# Reviewing a nanobody against a PemK/MazF family toxin

The starting design is a 118-residue nanobody that meets its target, a type II toxin-antitoxin system PemK/MazF family toxin from Actinomycetota, with all three CDRs and part of its framework. All structures and binding effects described here are computed, not measured in a laboratory.

Target sequence: MPHRAEIWWAEVPGDKVRPVLVLTRERFIVRLHSVLVAPVTSRVRGIPTEVELTEQDGLPRACAANLDNLFTLRRERLRERIALLPAVRMDEVCRAYRFAAGC

Starting nanobody: QVQLVESGGGLVQAGGSLRLSCVVSGSIGSDYRLGWYRQAPGKQRELVAAINSNGKTYYVDSVKGRFTISKDNAKKTVYLQMNSLKPEDTADYFCNLMQSFDYRSTVWGQGTQVTVSS

Modelled complex:
Amino acid sequence: MPHRAEIWWAEVPGDKVRPVLVLTRERFIVRLHSVLVAPVTSRVRGIPTEVELTEQDGLPRACAANLDNLFTLRRERLRERIALLPAVRMDEVCRAYRFAAGC
Amino acid sequence: QVQLVESGGGLVQAGGSLRLSCVVSGSIGSDYRLGWYRQAPGKQRELVAAINSNGKTYYVDSVKGRFTISKDNAKKTVYLQMNSLKPEDTADYFCNLMQSFDYRSTVWGQGTQVTVSS
């Protein structure tokens, strides 16, 4: 059972196994077959729609969550947990999403 | 071929301490994360603590202030010092290695059981 703010290795259809950040609100995860995710990528561009993540966040190296490229993924595609982000980091994620969405 | 072997698990009363060890055999690069995961009965495996190659550490909130991850590069060993243990810390504890942020580099140990009695 995935939880909001977790980073997981995920089988992404048509792609390799890649890290994703779970965004679906915690109260709805158990009710849904799919979760909303942001891809996590080692190509850090430094733009406002990225949240830079580091070893201090439990990642093995510097990387970024990309809020311009959200998608849904079935829960069973999530293989293994990588890390769990603290609440303060999720505030940054929400701000980056608002920027990406023009809010 | 990298292998991980855990030790140090056992039975301890609540409030007690244990130190887990994980010995790394084989060759690893300069870009890695070593971590401790745990799996309670009927639960999914969860990350508890991690230490990367440059010494930076990470802890989940439920263990902050109680658990300490460290490594000894000369002995190729990663440790988890677990203090102020609670019954909810009861689980199989697994050592994990990830290199170059690559899923295929992932290696797991066989695990060591920790049981915390009230």

Numbering is sequential along each chain rather than by an antibody scheme.

In CDR3, Phe101 lies against a largely nonpolar target patch that includes Trp9, Pro19, Pro60 and Cys63, while Met98 and Tyr103 also cover Trp9. In CDR1, Arg33 hydrogen bonds to the backbone of target Gly58 and Ile82, and Asp31 forms a salt bridge with target Arg61. CDR2 faces the target from Glu55 to Gly58, and its Tyr58 also reaches Leu84. Framework residues Tyr37, Arg45 and Trp108 hydrogen bond to the target loop carrying Glu80 and Arg81.

Each round modifies the working design, the best so far, and is judged against it.

## 1. Tyr58Leu and Phe101Glu

With Tyr58Leu in CDR2 and Phe101Glu in CDR3, the nanobody is predicted to bind far worse. No reliable placement emerges, so only the old contacts offer clues. Leucine cannot reproduce the tyrosine's hydrogen bond to the backbone of target Leu84, and glutamate brings charge to a mostly nonpolar patch. Either could be responsible, and neither is kept.

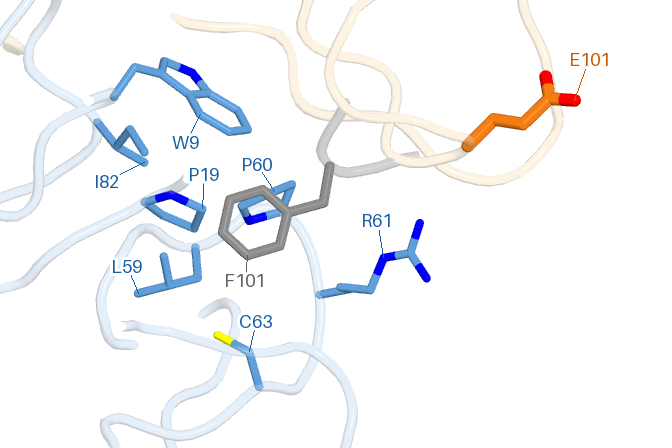
Phe101Glu, overlaid on the earlier pose near target Trp9, Pro19, Pro60 and Cys63, with the old side chain gray, the new one orange and target residues blue. Only one of the repeated predictions is pictured each time, with dashes for its possible hydrogen bonds; the description keeps to bonds found in a majority of the models.

## 2. Tyr58Val

Tyr58Val alone is expected to reduce affinity greatly, and the binding mode becomes uncertain. The tyrosine rests against target Asp57 and Gly58 while bonding to the Leu84 backbone. Valine is short and has no polar tip, so it probably cannot reach a backbone partner.

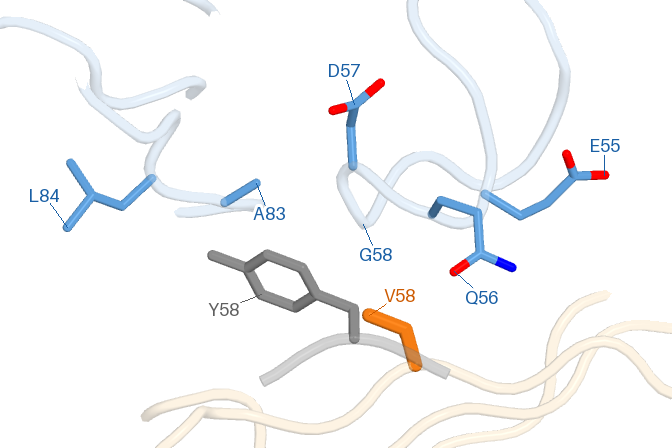
Tyr58Val beside target Asp57, Gly58, Ala83 and Leu84.

## 3. Arg33Leu and Phe101Leu

Combining Arg33Leu in CDR1 with Phe101Leu is predicted to weaken binding severely, with no dependable pose. Leucine at 33 cannot donate the arginine's hydrogen bonds to target Gly58 and Ile82, while leucine at 101 keeps the hydrophobic character in a smaller shape. This round cannot separate their effects, and the starting design stays.

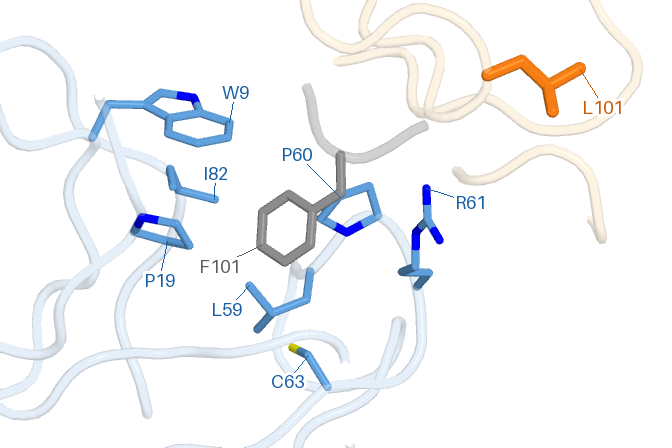
Phe101Leu, overlaid on the earlier pose, with target Trp9, Pro19, Pro60 and Cys63.

## 4. Phe101Trp

The modelled interface deteriorates sharply with Phe101Trp, and the complex has no well-defined arrangement. Phenylalanine already touches target Trp9, Pro19, Cys63, Ile82 and the loop from Leu59 to Arg61. The larger indole ring may not fit among them.

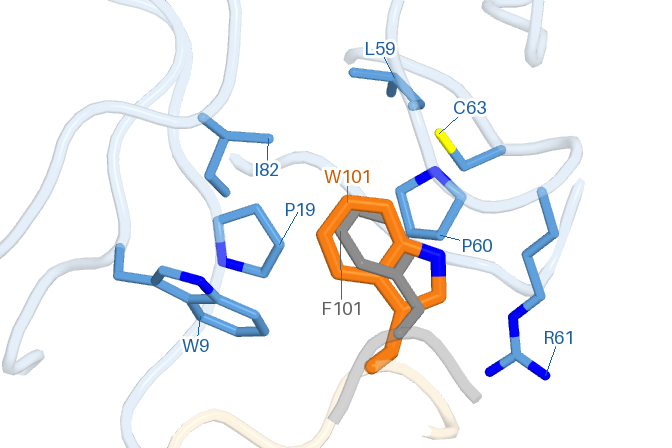
Phe101Trp among target Trp9, Pro19, Leu59, Pro60 and Cys63.

## 5. Tyr32Val and Tyr58Ile

Tyr32Val in CDR1 together with Tyr58Ile makes the modelled interaction much weaker and its geometry unreliable. Tyr32 has no consistent target contact, though it could support its own loop. Isoleucine at 58, like valine, lacks a hydrogen-bonding group. That would fit round 2, but the loss cannot be assigned to one substitution.

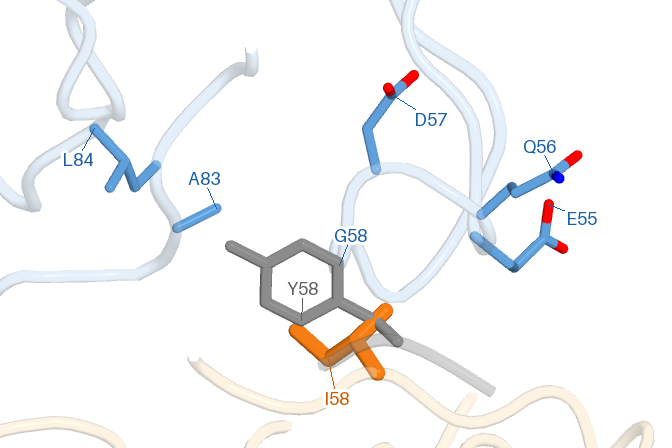
Tyr58Ile near target Asp57, Gly58 and Leu84.

## 6. Tyr58Thr

Tyr58Thr is predicted to bind much worse, again without a trustworthy pose. Threonine retains a hydroxyl but holds it close to the main chain, probably too far from target Leu84. Polarity without reach appears insufficient.

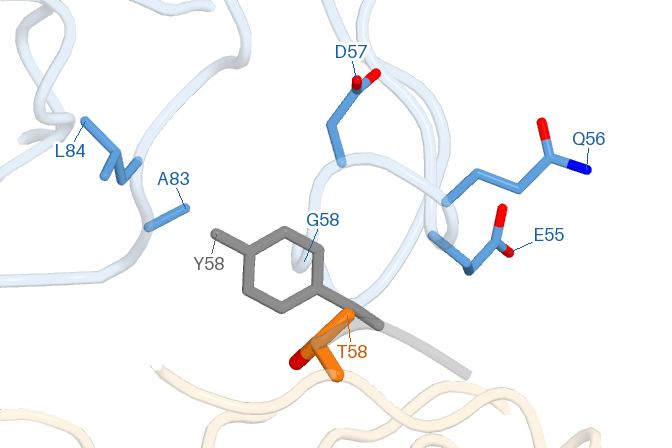
Tyr58Thr with target Asp57, Gly58, Ala83 and Leu84.

## 7. Arg33Ala

A large loss of affinity is expected from Arg33Ala, which leaves the nanobody's placement unresolved. Arginine can donate hydrogen bonds to several carbonyls at once. Here it links the backbone of target Gly58 and Ile82 while lying against Pro60. Alanine offers neither the donors nor the length, which suggests that this link anchors the interface.

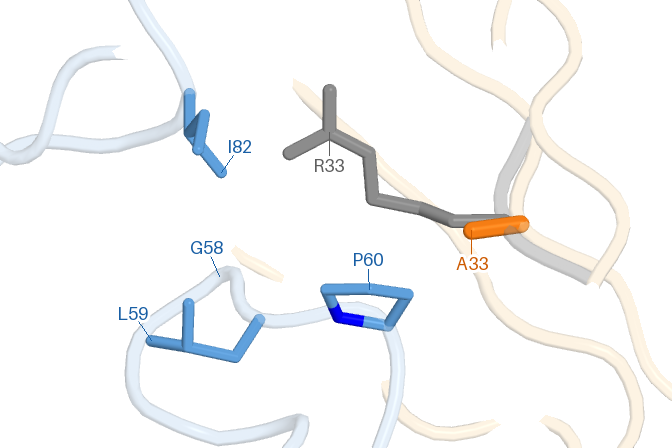
Arg33Ala, overlaid on the earlier pose, beside target Gly58, Leu59, Pro60 and Ile82.

## 8. Tyr58Gly

With Tyr58Gly, the modelled interface deteriorates greatly and no clear binding mode remains. Removing the side chain gives up its contacts with target Asp57, Gly58 and Leu84 and may loosen the nanobody's backbone. None of the first eight variants is carried forward.

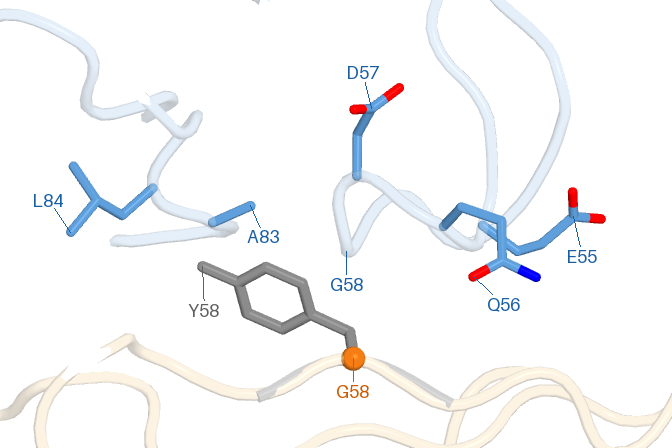
Tyr58Gly, overlaid on the earlier pose, near target Asp57, Gly58 and Leu84.

## 9. Phe101Leu

On its own, Phe101Leu is predicted to strengthen binding, and it enters the working design. Leucine keeps target Pro19, Pro60 and Cys63, gives up Trp9, Leu59, Arg61 and Ile82, and newly reaches Thr41 and Ser42. Its compact, branched shape may suit this hollow better than a flat ring.

Elsewhere, binder Tyr103 gains a hydrogen bond to target Glu80 and Asp31 lies against target Arg61, while Arg45 loses its backbone bond to target Arg81. The result also points to Arg33Leu as the harmful change in round 3.

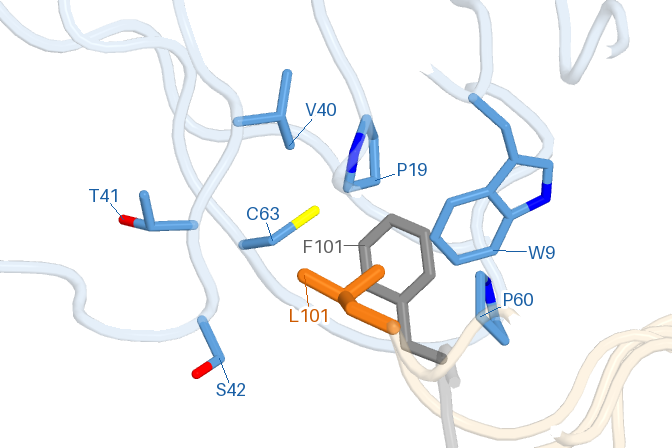
Phe101Leu among target Pro19, Thr41, Ser42, Pro60 and Cys63.

## 10. Tyr58Gln

The modelled interaction gets stronger with Tyr58Gln, which is retained alongside Leu101. Glutamine hydrogen bonds to the backbone of target Asp57, replacing the tyrosine's contacts with Gly58 and Leu84. Like tyrosine, and unlike the earlier replacements, it carries a polar group on a long side chain, which may be what this position needs.

The surroundings shift too. Binder Arg33 settles against target Ile82 and Tyr37 against Glu80, and Gln44 trades its backbone partner Met1 for Leu78. Asp31 loses its packing with target Arg61, as does Leu101 with Pro60.

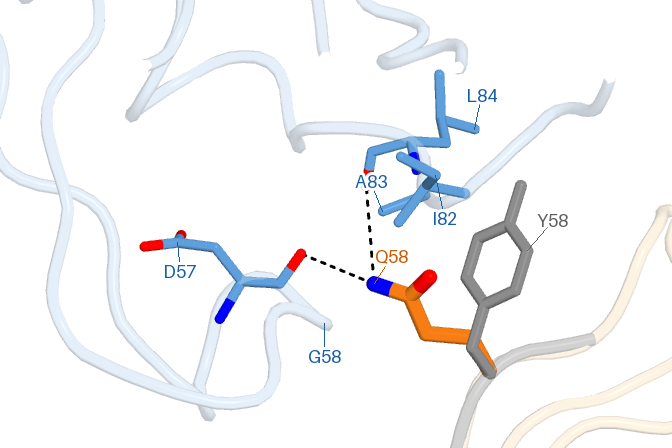
Tyr58Gln, with the old binder overlaid on the new pose, near target Asp57, Gly58 and Leu84.

## 11. Gln99Asp and Arg104Ser

The CDR3 pair Gln99Asp and Arg104Ser is expected to reduce affinity substantially and yields no credible pose. Gln99 only grazes target Pro60 and Arg61, and Arg104 has no lasting partner, so direct contacts do not explain the loss. A change in the loop's shape or charge might. Both substitutions are dropped.

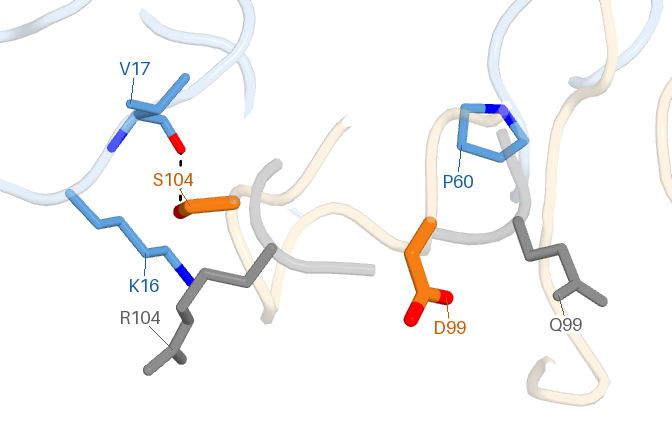
Arg104Ser and Gln99Asp with target Lys16, Val17 and Pro60.

## 12. Asp102Glu

Asp102Glu in CDR3 is predicted to bind far worse and is set aside. Aspartate only brushes target Trp9 and Lys16, whereas glutamate hydrogen bonds to Ser42 and makes a backbone hydrogen bond with Lys16. Meanwhile, binder Tyr37 and Tyr103 both lose their packing against target Glu80. The new bonds may come at the cost of seating the rest of the interface less well.

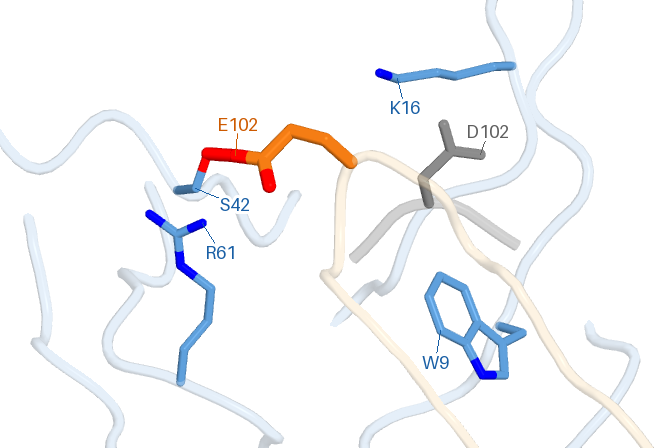
Asp102Glu near target Trp9, Lys16, Ser42 and Arg61.

## 13. Tyr103Glu

Tyr103Glu is predicted to weaken binding, so the tyrosine stays. Glutamate still touches target Trp9 and Val17 and forms a salt bridge with Arg79, but it loses the tyrosine's packing and hydrogen bond with Glu80. Binder Arg45 gains a salt bridge to Glu80, while Arg33 loses its bond to target Gly58 and its packing against Ile82. The new ion pairs apparently do not repay the lost ring and loosened anchor.

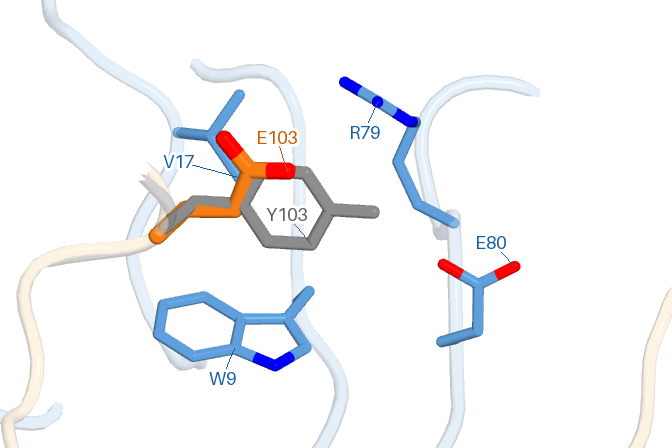
Tyr103Glu beside target Trp9, Val17, Arg79 and Glu80.

## 14. Leu101Ala

Under Leu101Ala, the modelled interaction gets much weaker and the pose becomes indeterminate, so leucine remains. In the working design it contacts target Pro19, Val40, Thr41, Ser42 and Cys63, a space that a methyl group would probably leave unfilled. Together with the tryptophan result, this suggests a preference for intermediate size.

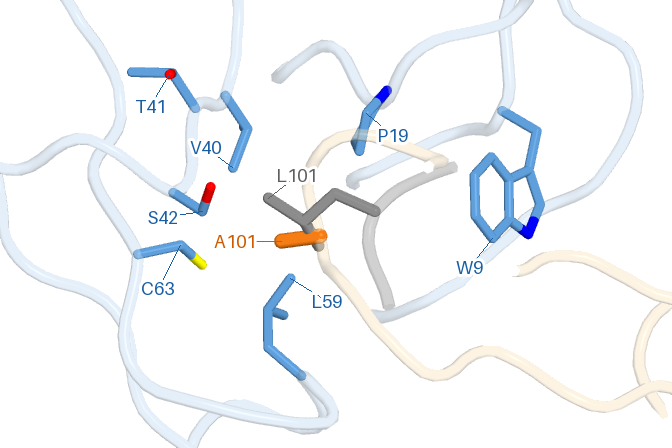
Leu101Ala with target Pro19, Val40, Thr41, Ser42 and Cys63.

## 15. Ser100Leu

Ser100Leu in CDR3 is expected to reduce affinity steeply, gives no settled placement and is not adopted. Serine makes only glancing contact with target Trp9 and Pro60, so lost contacts explain little. A bulky side chain might crowd the target or distort the loop that presents Leu101.

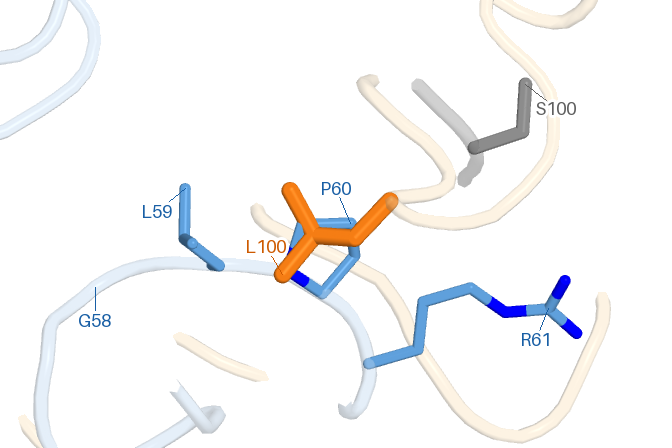
Ser100Leu, overlaid on the earlier pose, near target Gly58, Leu59, Pro60 and Arg61.

## 16. Tyr103Glu and Thr106Asn

When Tyr103Glu is paired with Thr106Asn, also in CDR3, the modelled interface deteriorates badly, and the working design stands. Glu103 again pairs with target Arg79 and gives up Glu80. Position 106 only skims target Trp9 as either residue. The loss is larger than for Tyr103Glu alone, suggesting an added cost from Asn106 that the contacts do not explain.

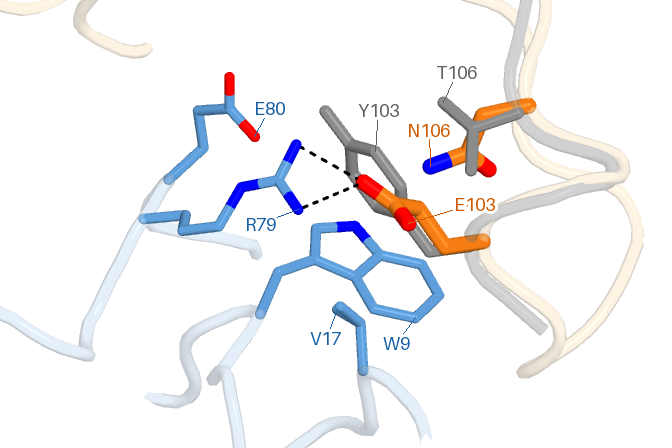
Tyr103Glu and Thr106Asn with target Trp9, Val17, Arg79 and Glu80.

## 17. Asn52Val and Arg104Tyr

The variant carrying Asn52Val in CDR2 and Arg104Tyr is predicted to bind worse and is not taken further. Valine rests against target Glu55, Gly58 and Leu59 but forfeits the asparagine's backbone hydrogen bonds to Glu55 and Leu59. Tyr104, unlike the arginine, engages target Trp9, Val17 and Glu80, hydrogen bonding to the last.

Binder Leu101 adds contact with target Leu59 and Pro60, Arg33 loses its bond to Gly58, and Gln44 moves from Leu78 and Arg79 to Met1. Lost backbone bonds may outweigh the extra packing, though neither substitution is tested alone.

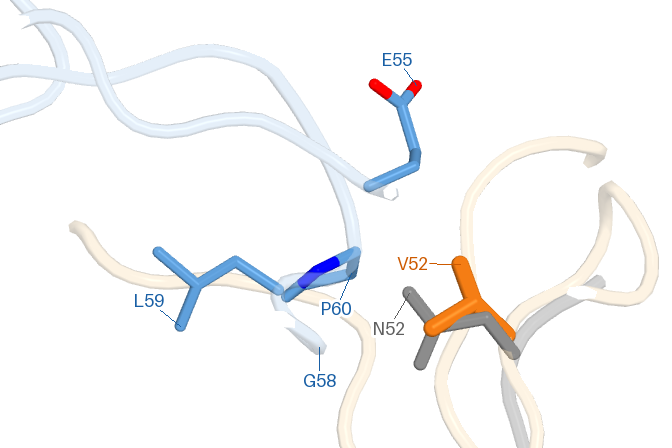
Asn52Val against target Glu55, Gly58, Leu59 and Pro60.

## 18. Asp31Ser and Gln58Glu

Asp31Ser in CDR1 together with Gln58Glu is expected to enhance affinity, and both join the working design. Asp31 by now only grazes target Pro60, whereas serine hydrogen bonds to Glu55 and removes a negative charge near that acidic helix residue. Glu58 exchanges the bond to target Asp57 for a salt bridge with Arg81, contact with Ala83 and a hydrogen bond to the Leu84 backbone.

Binder Ser53 also bonds to Glu55, Arg45 pairs with Glu80, and Arg33 lies against target Gly58. Asn52 loses its packing with Glu55 and its bond to Leu59. Better charge matching is a plausible explanation, but the gain cannot be divided between the substitutions.

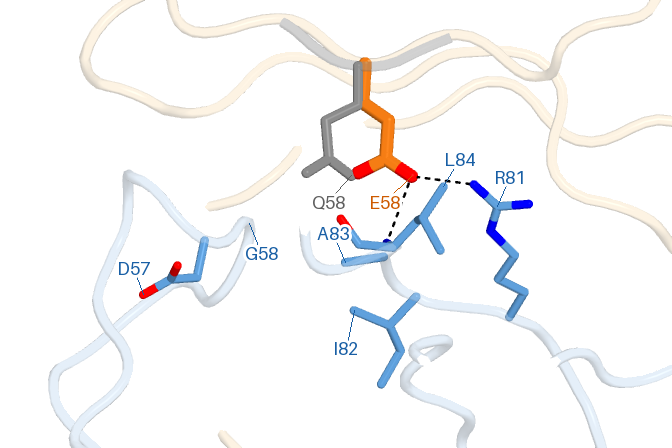
Gln58Glu with target Asp57, Gly58, Arg81, Ala83 and Leu84.

## The resulting design

The best design overall carries Asp31Ser, Tyr58Glu and Phe101Leu. It is predicted to bind far better than the starting nanobody, with a confidently modelled interface.

Final sequence: QVQLVESGGGLVQAGGSLRLSCVVSGSIGSSYRLGWYRQAPGKQRELVAAINSNGKTEYVDSVKGRFTISKDNAKKTVYLQMNSLKPEDTADYFCNLMQSLDYRSTVWGQGTQVTVSS

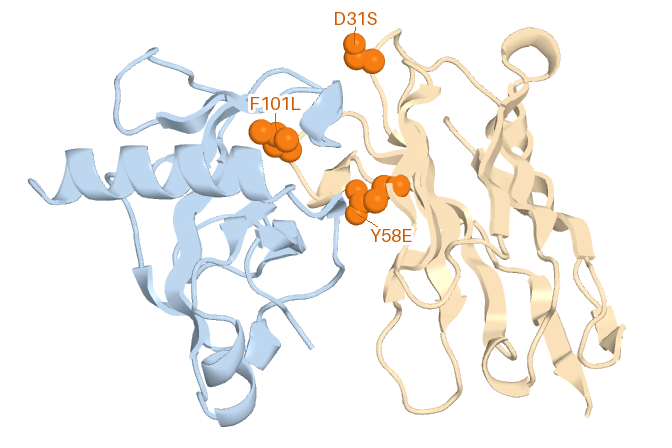
The whole final complex, with the target pale blue, the binder pale orange and the side chains that differ from the start as orange spheres.

## What this target wants from a binder

The predictions favor a medium-sized hydrophobic residue at binder position 101, facing target Pro19, Val40, Thr41 and Cys63. Leucine does best, phenylalanine is workable, and alanine and tryptophan fare poorly. Nearby, they favor keeping Tyr103, whose ring and hydroxyl serve target Trp9, Val17 and Glu80.

They also favor polar side chains that reach the target's backbone. Arg33 should stay to link target Gly58 and Ile82. Position 58 appears to need length and a polar tip, as in glutamine or glutamate, rather than a short or purely nonpolar residue. In the best model, Glu58 pairs with target Arg81, small polar residues at 31, 52 and 53 surround target Glu55, and framework Tyr37, Gln44 and Arg45 hold the loop from Leu78 to Arg81, though most of these are not tested individually.

Finally, the predictions argue against treating lightly contacting CDR3 positions as free space, since both Ser100Leu and Asp102Glu are costly. They also discourage adding a hydrogen bond or salt bridge at the expense of the contacts around Arg33 and Tyr103.